The target is a putative nucleotidyltransferase substrate binding domain-containing protein from Moraxella.

Target sequence: MKIGVDFLHKFWVKKSTKWILKKMGIFPVVHGTRALALKAKISKTNTFERIARLSQMGLIEQQLKLSQDVSEALVYLMNTRLKNGLLALKHNQELAPNHIDTENLSTLERDLLKDALQVVKRFKHHVSSQFNLHYA

Starting minibinder sequence: MSDEEEERMILRRMLRMFEKFIRFFEAMLRFLDSAEAGEDVEEEAREVEEEHREVEEELRESEAEESQ

Modelled complex:
Amino acid sequence: MKIGVDFLHKFWVKKSTKWILKKMGIFPVVHGTRALALKAKISKTNTFERIARLSQMGLIEQQLKLSQDVSEALVYLMNTRLKNGLLALKHNQELAPNHIDTENLSTLERDLLKDALQVVKRFKHHVSSQFNLHYA
Amino acid sequence: MSDEEEERMILRRMLRMFEKFIRFFEAMLRFLDSAEAGEDVEEEAREVEEEHREVEEELRESEAEESQ
């Protein structure tokens, strides 16, 4: 349906949405490092220095790998799948301006959302388990 | 504030942010479900806008604390 596709498309191209997706990639690194540094009693406050100290102590490699995997997944979804899908739909609309392939756009957005949800849920579960934060 | 209290606050904020991201993406999925069913999507559209605004607010609060 054209209205549904146009509505969600504007959210994906908004500056605020790009800012949110960028922050989702950065957020686990910055805040996970703060939490680990406090638990390890590291007095440094700069994130780079915290990472260096935690790495010397052998405390951070799994967290850094997971955070990098989250960041790469979100960047891949944004820059590769979404952009390529939108460019293809835009090209089809220009060739037949009164015809929009709404099923393909809806499928692209649905698959992107499901992949992003999986990534965020895996990271949330890891954080809860790593720090014993069970909200039962 | 103790180190343990600060660590807990940081972790809870991080989990709250991820919960808001999840809610935002789930609202978008509900919007797509209703649109594909041919239903009126005004309520679902309003929900997407609200959840997006809540994620923006949470990010701004997180940035304010990082600057301190």

Every structure and outcome described here is a computed prediction, and no binding has been measured.

The first variant changes binder leucine 11 to methionine and glutamate 36 to aspartate, and it comes out about level with the starting design in the prediction. Leu11 lies against the target's Ala35, Phe131 and Leu133, and methionine keeps the first two. The shorter Asp36 still forms a salt bridge with target Arg110. Both replacements preserve the character of the side chain, which may be why so little changes. The starting design is kept.

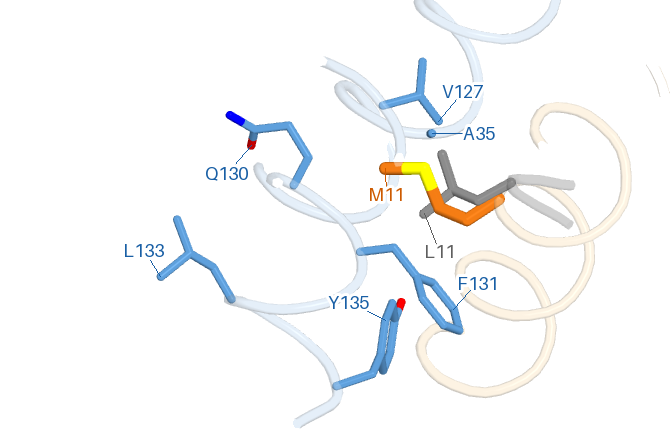
Binder leucine 11 to methionine near target Ala35, Phe131 and Leu133, with the old side chain gray, the new one orange and target residues blue. Here and below, any dashes link polar atoms that lie close in one sampled model; the text counts only contacts that most of the models share.

Changing glutamate 7 to valine and aspartate 33 to tyrosine leaves the modelled interaction much as it was. Binder Val7 retains contact with target Ala35 and Leu38 but no longer reaches Lys39. Tyr33 gives up a salt bridge to target Arg110 and finds no lasting partner, while a new bridge joins binder Glu6 to target Arg34. The bridge at position 33 therefore looks dispensable in this setting. Neither replacement is carried forward.

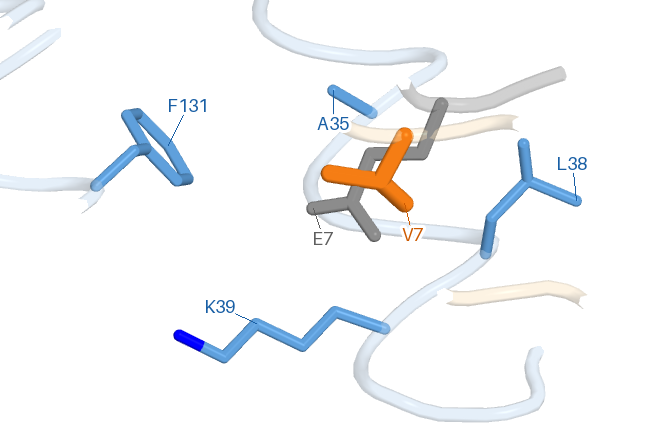
Binder glutamate 7 to valine beside target Ala35, Leu38 and Lys39.

A variant with methionine 14 to glutamine and glutamate 66 to glutamine is inferior by the score. In the starting design, Met14 sits among the target's Phe27, His31, Gly32, Phe123 and Val127, and Glu66 hydrogen-bonds to target His31. The variant cannot be placed reliably, so its contacts are unknown. A polar amide would plausibly suit the largely nonpolar pocket around position 14 poorly, although the two replacements are not tested apart.

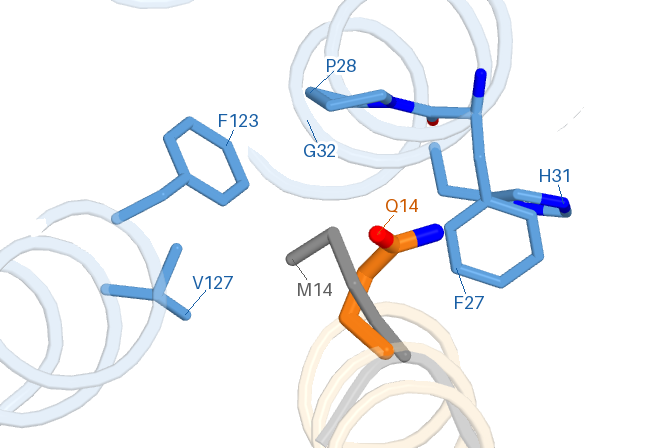
Binder methionine 14 to glutamine, laid onto the earlier design's pose, among target Phe27, His31, Phe123 and Val127.

With glutamate 49 to methionine and glutamate 66 to threonine, the score is essentially unchanged. Binder Glu49 rests on target Phe7, whereas Met49 makes no consistent contact. Thr66 trades the hydrogen bond to target His31 for contact with Arg34, which suggests that this bond is not essential. The starting design remains the best so far.

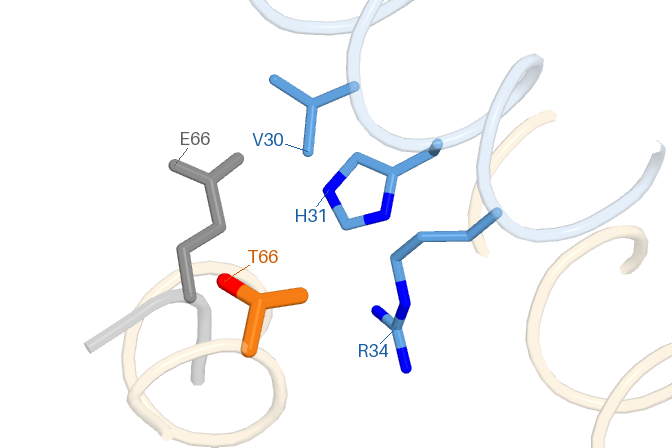
Binder glutamate 66 to threonine near target Val30, His31 and Arg34.

The modelled interaction gets weaker on changing glutamate 6 to aspartate and leucine 29 to valine. Originally, binder Glu6 touches target Leu38, and binder Leu29 lies against target Arg110 and Leu113. No dependable arrangement emerges for the variant. Both side chains are shortened, and both new residues favor a helix less than the old ones, so lost reach or a less stable first helix could be responsible.

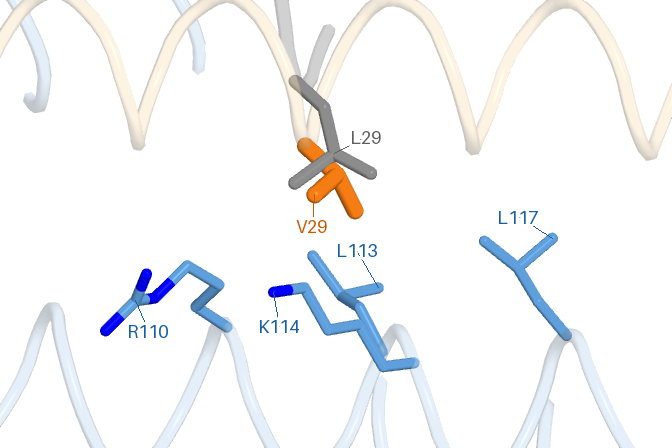
Binder leucine 29 to valine facing target Arg110, Leu113, Lys114 and Leu117.

Leucine 11 to methionine, paired with arginine 12 to proline, comes out behind in the prediction. The position of this variant on the target is uncertain. Binder Arg12 only grazes target Tyr135, so it has little direct contact to lose, and Met11 is tolerated in the first variant. Proline, however, lacks the backbone hydrogen that a helix needs, and it may distort the stretch carrying binder residues 11, 14 and 15.

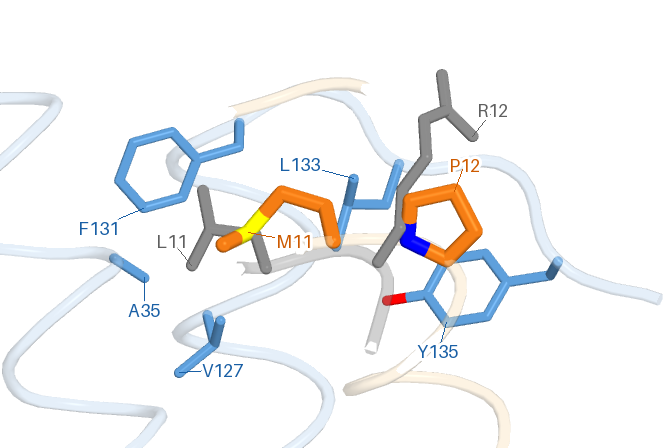
Binder leucine 11 to methionine and arginine 12 to proline near target Ala35, Phe131, Leu133 and Tyr135.

Combining glutamate 6 to leucine with leucine 15 to phenylalanine gives a variant that is inferior by the score. In the starting design, Glu6 meets target Leu38, and Leu15 fits against the target's Lys124, Val127 and Leu133. An aromatic ring might crowd that site, and leucine at position 6 removes a charge near target Arg34. The predicted complex is too uncertain to settle either idea, and the starting design stays.

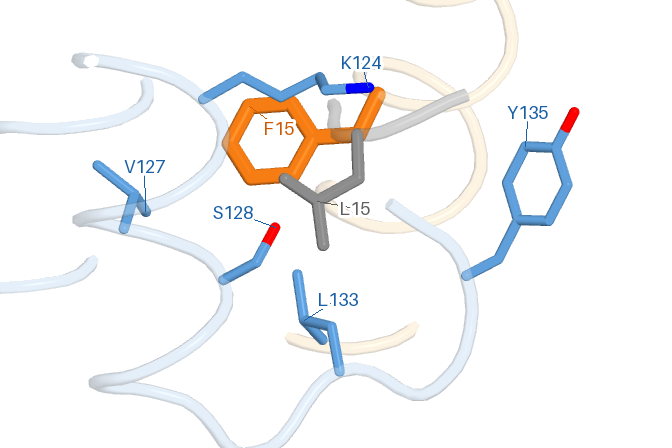
Binder leucine 15 to phenylalanine beside target Lys124, Val127 and Leu133.

The variant with phenylalanine 21 to methionine and alanine 35 to valine comes out far ahead in the prediction. Binder Phe21 contacts target Met24, whereas Met21 reaches both Met24 and Val120. Position 35 hardly meets the target with either side chain. Elsewhere on the first helix, Glu7 and Arg8 gain contacts with target Tyr135, and Leu15 exchanges target Lys124 for Phe131. A flexible methionine may let the helix settle better than a rigid ring does, though this pair cannot apportion the gain. Both replacements enter the best design so far.

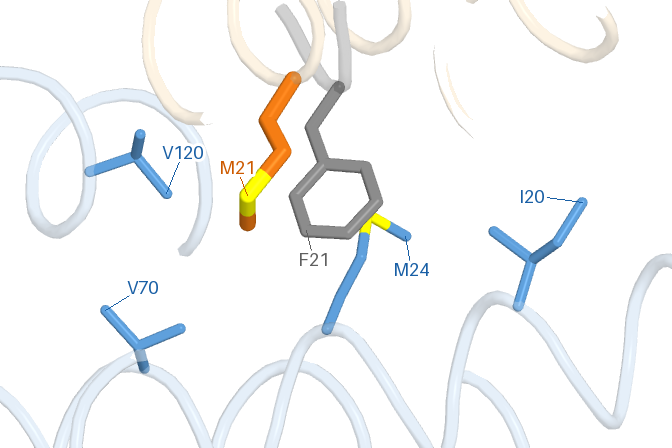
Binder phenylalanine 21 to methionine among target Ile20, Met24, Val70 and Val120.

When glutamate 7 to aspartate and phenylalanine 31 to asparagine are added to this design, the modelled interaction gets much weaker. Binder Glu7 lies along target Leu38 and Lys39 and hydrogen-bonds to Tyr135, while binder Phe31 covers target Gly4, Phe7 and Leu8. The variant has no trustworthy placement. Aspartate has less reach, and a small polar asparagine is probably a poor cover for a nonpolar patch. Both are discarded.

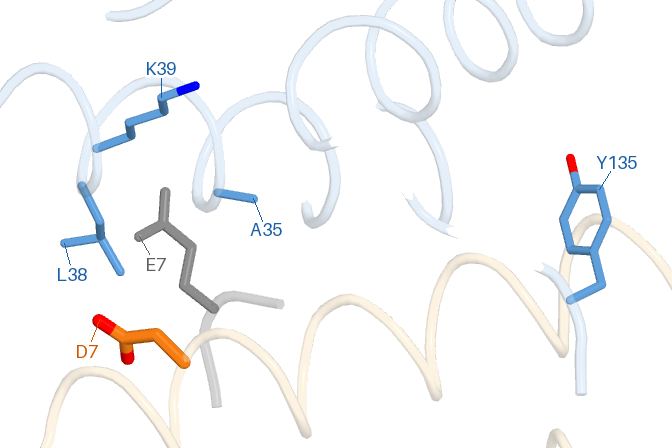
Binder glutamate 7 to aspartate near target Leu38, Lys39 and Tyr135.

On the second helix, glutamate 56 to tyrosine together with glutamate 66 to leucine is superior by the score. Binder Glu56 touches only target Ile20, but Tyr56 spreads across Ser16, Trp19 and Ile20. Leu66 loses the hydrogen bond to target His31 and instead lies against both His31 and Arg34. Each replacement exchanges a charge for nonpolar surface, and the broader packing is a likely source of their joint benefit. This variant becomes the best design so far.

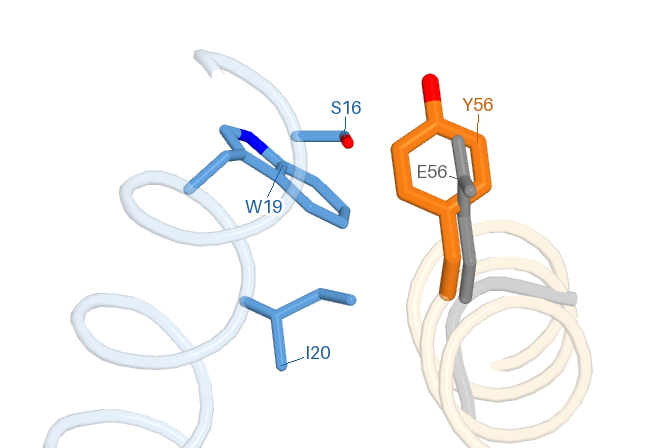
Binder glutamate 56 to tyrosine against target Ser16, Trp19 and Ile20.

Changing isoleucine 22 to lysine and methionine 28 to isoleucine puts the design behind in the prediction. Binder Lys22 keeps contact with target Leu117 and Lys121 but loses Val120, and it brings a positive charge near that target lysine. Ile28 retains target Trp12 and Leu113 but lacks methionine's contact with Phe11. Thinner hydrophobic packing at either site could explain the decline, and neither replacement is kept.

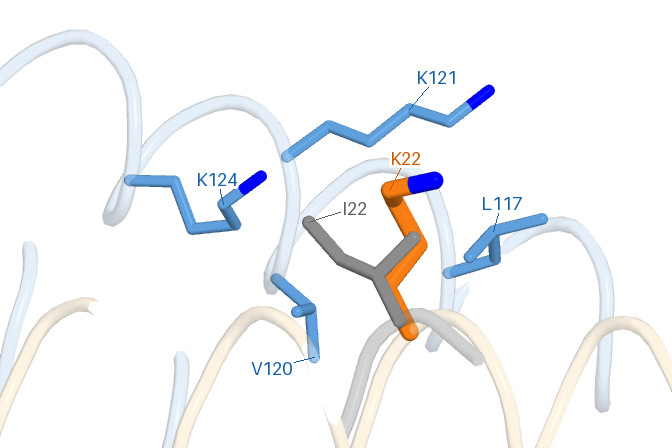
Binder isoleucine 22 to lysine beside target Leu117, Val120 and Lys121.

A variant carrying leucine 32 to phenylalanine and valine 55 to tyrosine is far inferior by the score. Binder Leu32 contacts target Ser106, Glu109 and Arg110, whereas the ring of Phe32 meets Arg81, Leu82, Arg110 and Leu113. Tyr55 leaves target Ile20 and hydrogen-bonds to the backbone of Met24. Meanwhile, binder Met28 and Val48 both lose target Phe11. The larger side chains may win their new contacts at the expense of the surrounding fit.

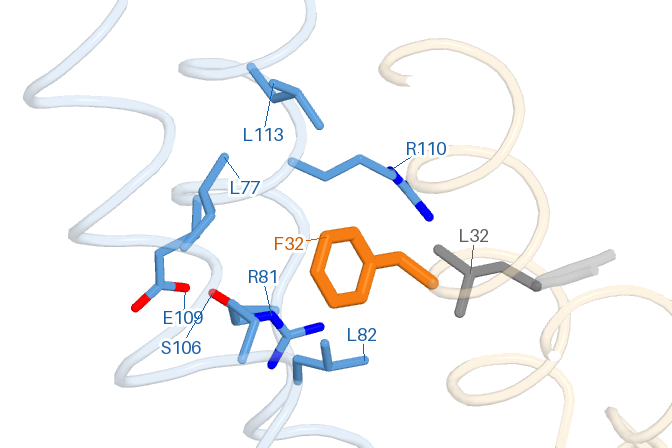
Binder leucine 32 to phenylalanine among target Arg81, Leu82, Ser106, Arg110 and Leu113.

Glutamate 26 to aspartate with glutamate 36 to tyrosine roughly ties with the best design so far. The shorter Asp26 only brushes target Leu117, on which Glu26 rests. Tyr36 stays against target Ser106 but cannot form the salt bridge to Arg110. These acidic residues on the binder seem to allow some latitude, but the replacements bring no gain and are not retained.

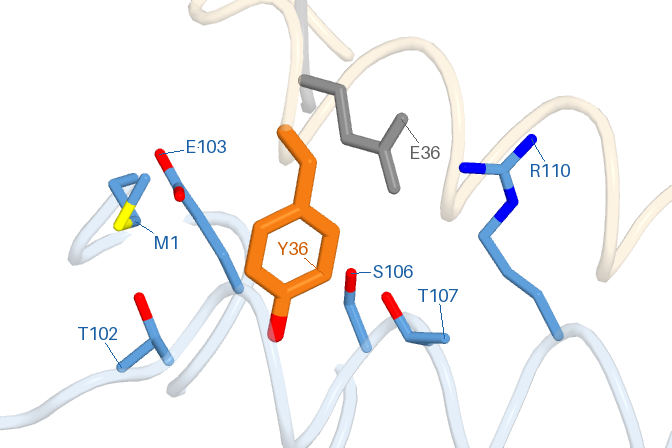
Binder glutamate 36 to tyrosine near target Ser106 and Arg110.

With valine 35 to alanine and leucine 59 to phenylalanine, the modelled interaction gets stronger. Binder position 35, back to its starting residue, remains on the fringe near target Met1. Phe59 keeps leucine's contacts with target Trp19, Lys23 and Phe27, and exchanges Ile20 for Met24. A ring plausibly suits a site flanked by two aromatic residues, although its effect is not isolated. Both replacements are carried forward.

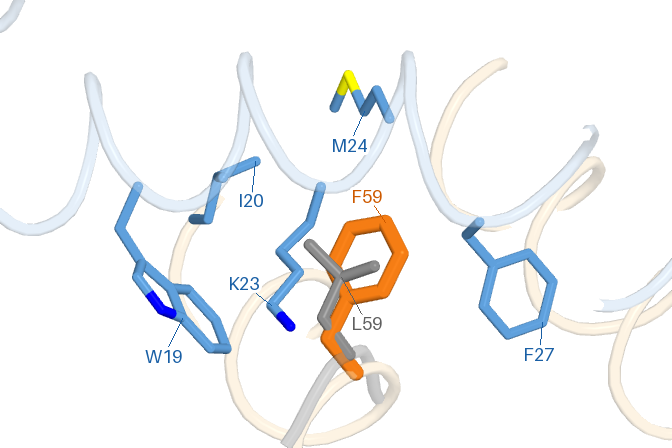
Binder leucine 59 to phenylalanine among target Trp19, Lys23, Met24 and Phe27.

Pairing glutamate 7 to alanine with phenylalanine 59 to leucine yields a variant that comes out behind in the prediction. Binder Ala7 keeps target Leu38 but falls short of Lys39 and Phe131. Leu59 regains target Ile20 and loses Phe27. The result agrees with a preference for phenylalanine at position 59, but the truncation at position 7 may contribute as well. Glu7 and Phe59 stay.

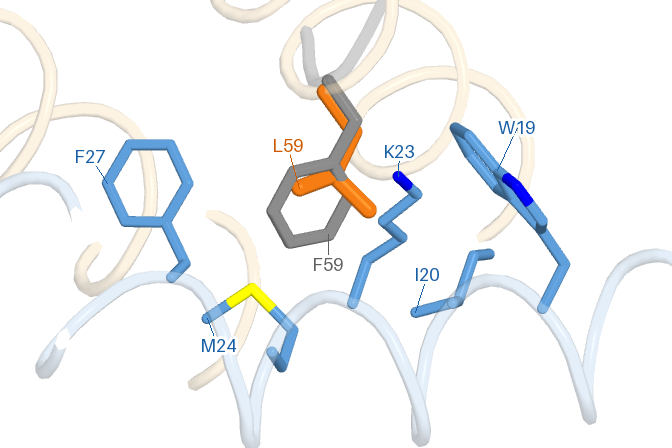
Binder phenylalanine 59 to leucine beside target Trp19, Ile20, Met24 and Phe27.

Alanine 35 to tryptophan, combined with glutamate 49 to isoleucine, is inferior by the score. Where alanine scarcely reaches the target, Trp35 contacts its Met1, Val5, Leu89, Thr102 and Ser106. Ile49 rests on target Phe7 as glutamate does, and binder Tyr56 loses target Ser16. The contacts do not readily explain the decline, since the variant touches more of the target yet fares worse.

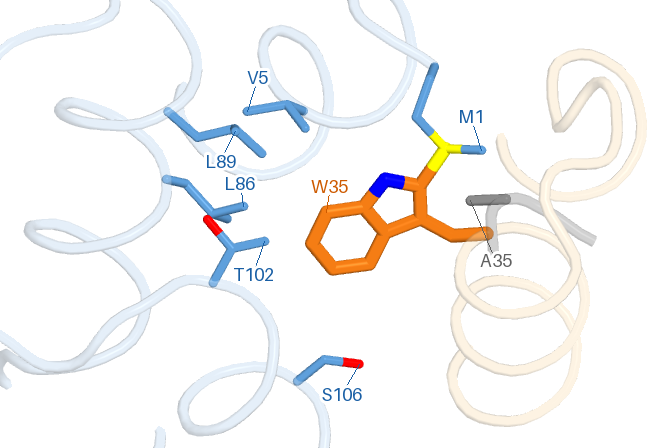
Binder alanine 35 to tryptophan near target Met1, Val5, Leu89, Thr102 and Ser106.

Changing glutamate 36 to phenylalanine and leucine 66 to arginine makes the modelled interaction much weaker. Binder Phe36 replaces the salt bridge to target Arg110 with packing against Met1, Glu103, Ser106 and Arg110. Arg66 still touches target His31 but loses a backbone hydrogen bond to Arg34, and binder Ile10 also parts from His31. Since the earlier tyrosine at position 36 loses the same bridge without evident cost, repulsion between binder Arg66 and target Arg34 is a reasonable but unproven explanation.

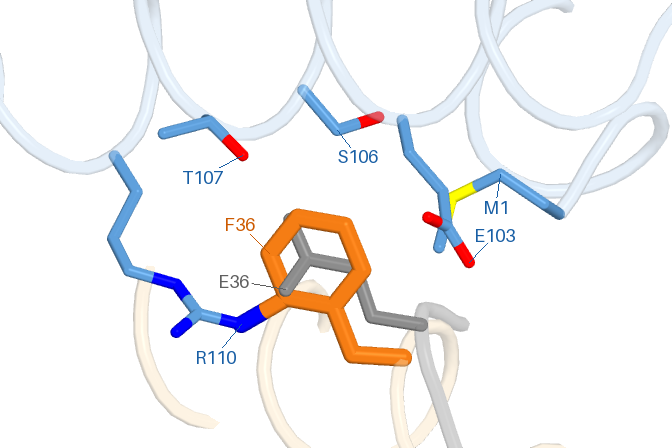
Binder glutamate 36 to phenylalanine facing target Met1, Glu103, Ser106 and Arg110.

The variant with aspartate 3 to glutamate and phenylalanine 31 to isoleucine comes out far behind in the prediction. Binder Glu3 only skims target Leu38, where Asp3 makes firmer contact. Ile31 keeps target Phe7 and Leu8 but no longer covers Gly4. Binder Glu7 also loses target Leu38 and Lys39, and binder Met14 loses target Phe27. A flat ring may fill the space over a glycine better than a branched chain does, though either replacement could unsettle the helix. Neither is adopted.

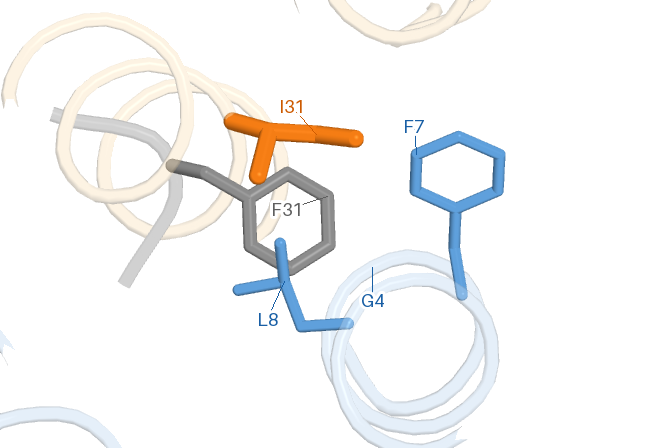
Binder phenylalanine 31 to isoleucine against target Gly4, Phe7 and Leu8.

The best design overall is the variant that introduces Phe59 and restores Ala35: MSDEEEERMILRRMLRMFEKMIRFFEAMLRFLDSAEAGEDVEEEAREVEEEHREVYEEFRESEAELSQ

It is far superior to the start by the score, and its interface is predicted with confidence. Its net replacements are phenylalanine 21 to methionine, glutamate 56 to tyrosine, leucine 59 to phenylalanine and glutamate 66 to leucine.

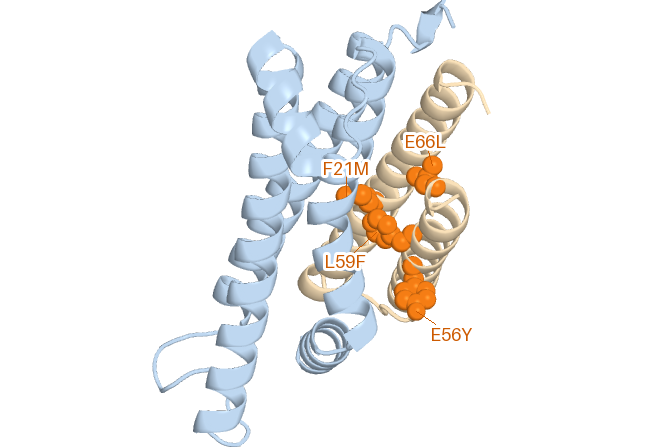
The whole final complex, with the target pale blue, the binder pale orange and the side chains that differ from the start as orange spheres.

Against this target, the predictions favor a long nonpolar face on the binder's first helix. Leu11, Met14, Leu15 and Phe18 cover the region around target Phe27, Phe123, Val127 and Phe131. Binder Met21, Ile22, Phe25, Met28 and Leu29 continue across target Met24, Leu113, Leu117 and Val120, and binder Phe31 caps target Gly4, Phe7 and Leu8. The favored combination has flexible methionines at positions 14, 21 and 28, aliphatic residues at 15, 22, 29 and 32, and an aromatic ring at 31.

On the second helix, the predictions favor aromatic residues at 56 and 59, beside target Trp19, and leucine at 66, beside target His31 and Arg34. Acidic binder residues pair with the target's Lys23, Arg34, Arg110, Lys121 and Lys124, although either bridge to Arg110 can apparently be spared.

Because the replacements come in pairs, the cautions about single positions are inferences. The less favored designs put polar residues at 14, 22 or 31, proline within the first helix, bulky rings at 15, 32, 35 or 55, or a positive charge at 66. Added bulk appears most useful where it extends an existing patch of contact and leaves the neighboring packing intact.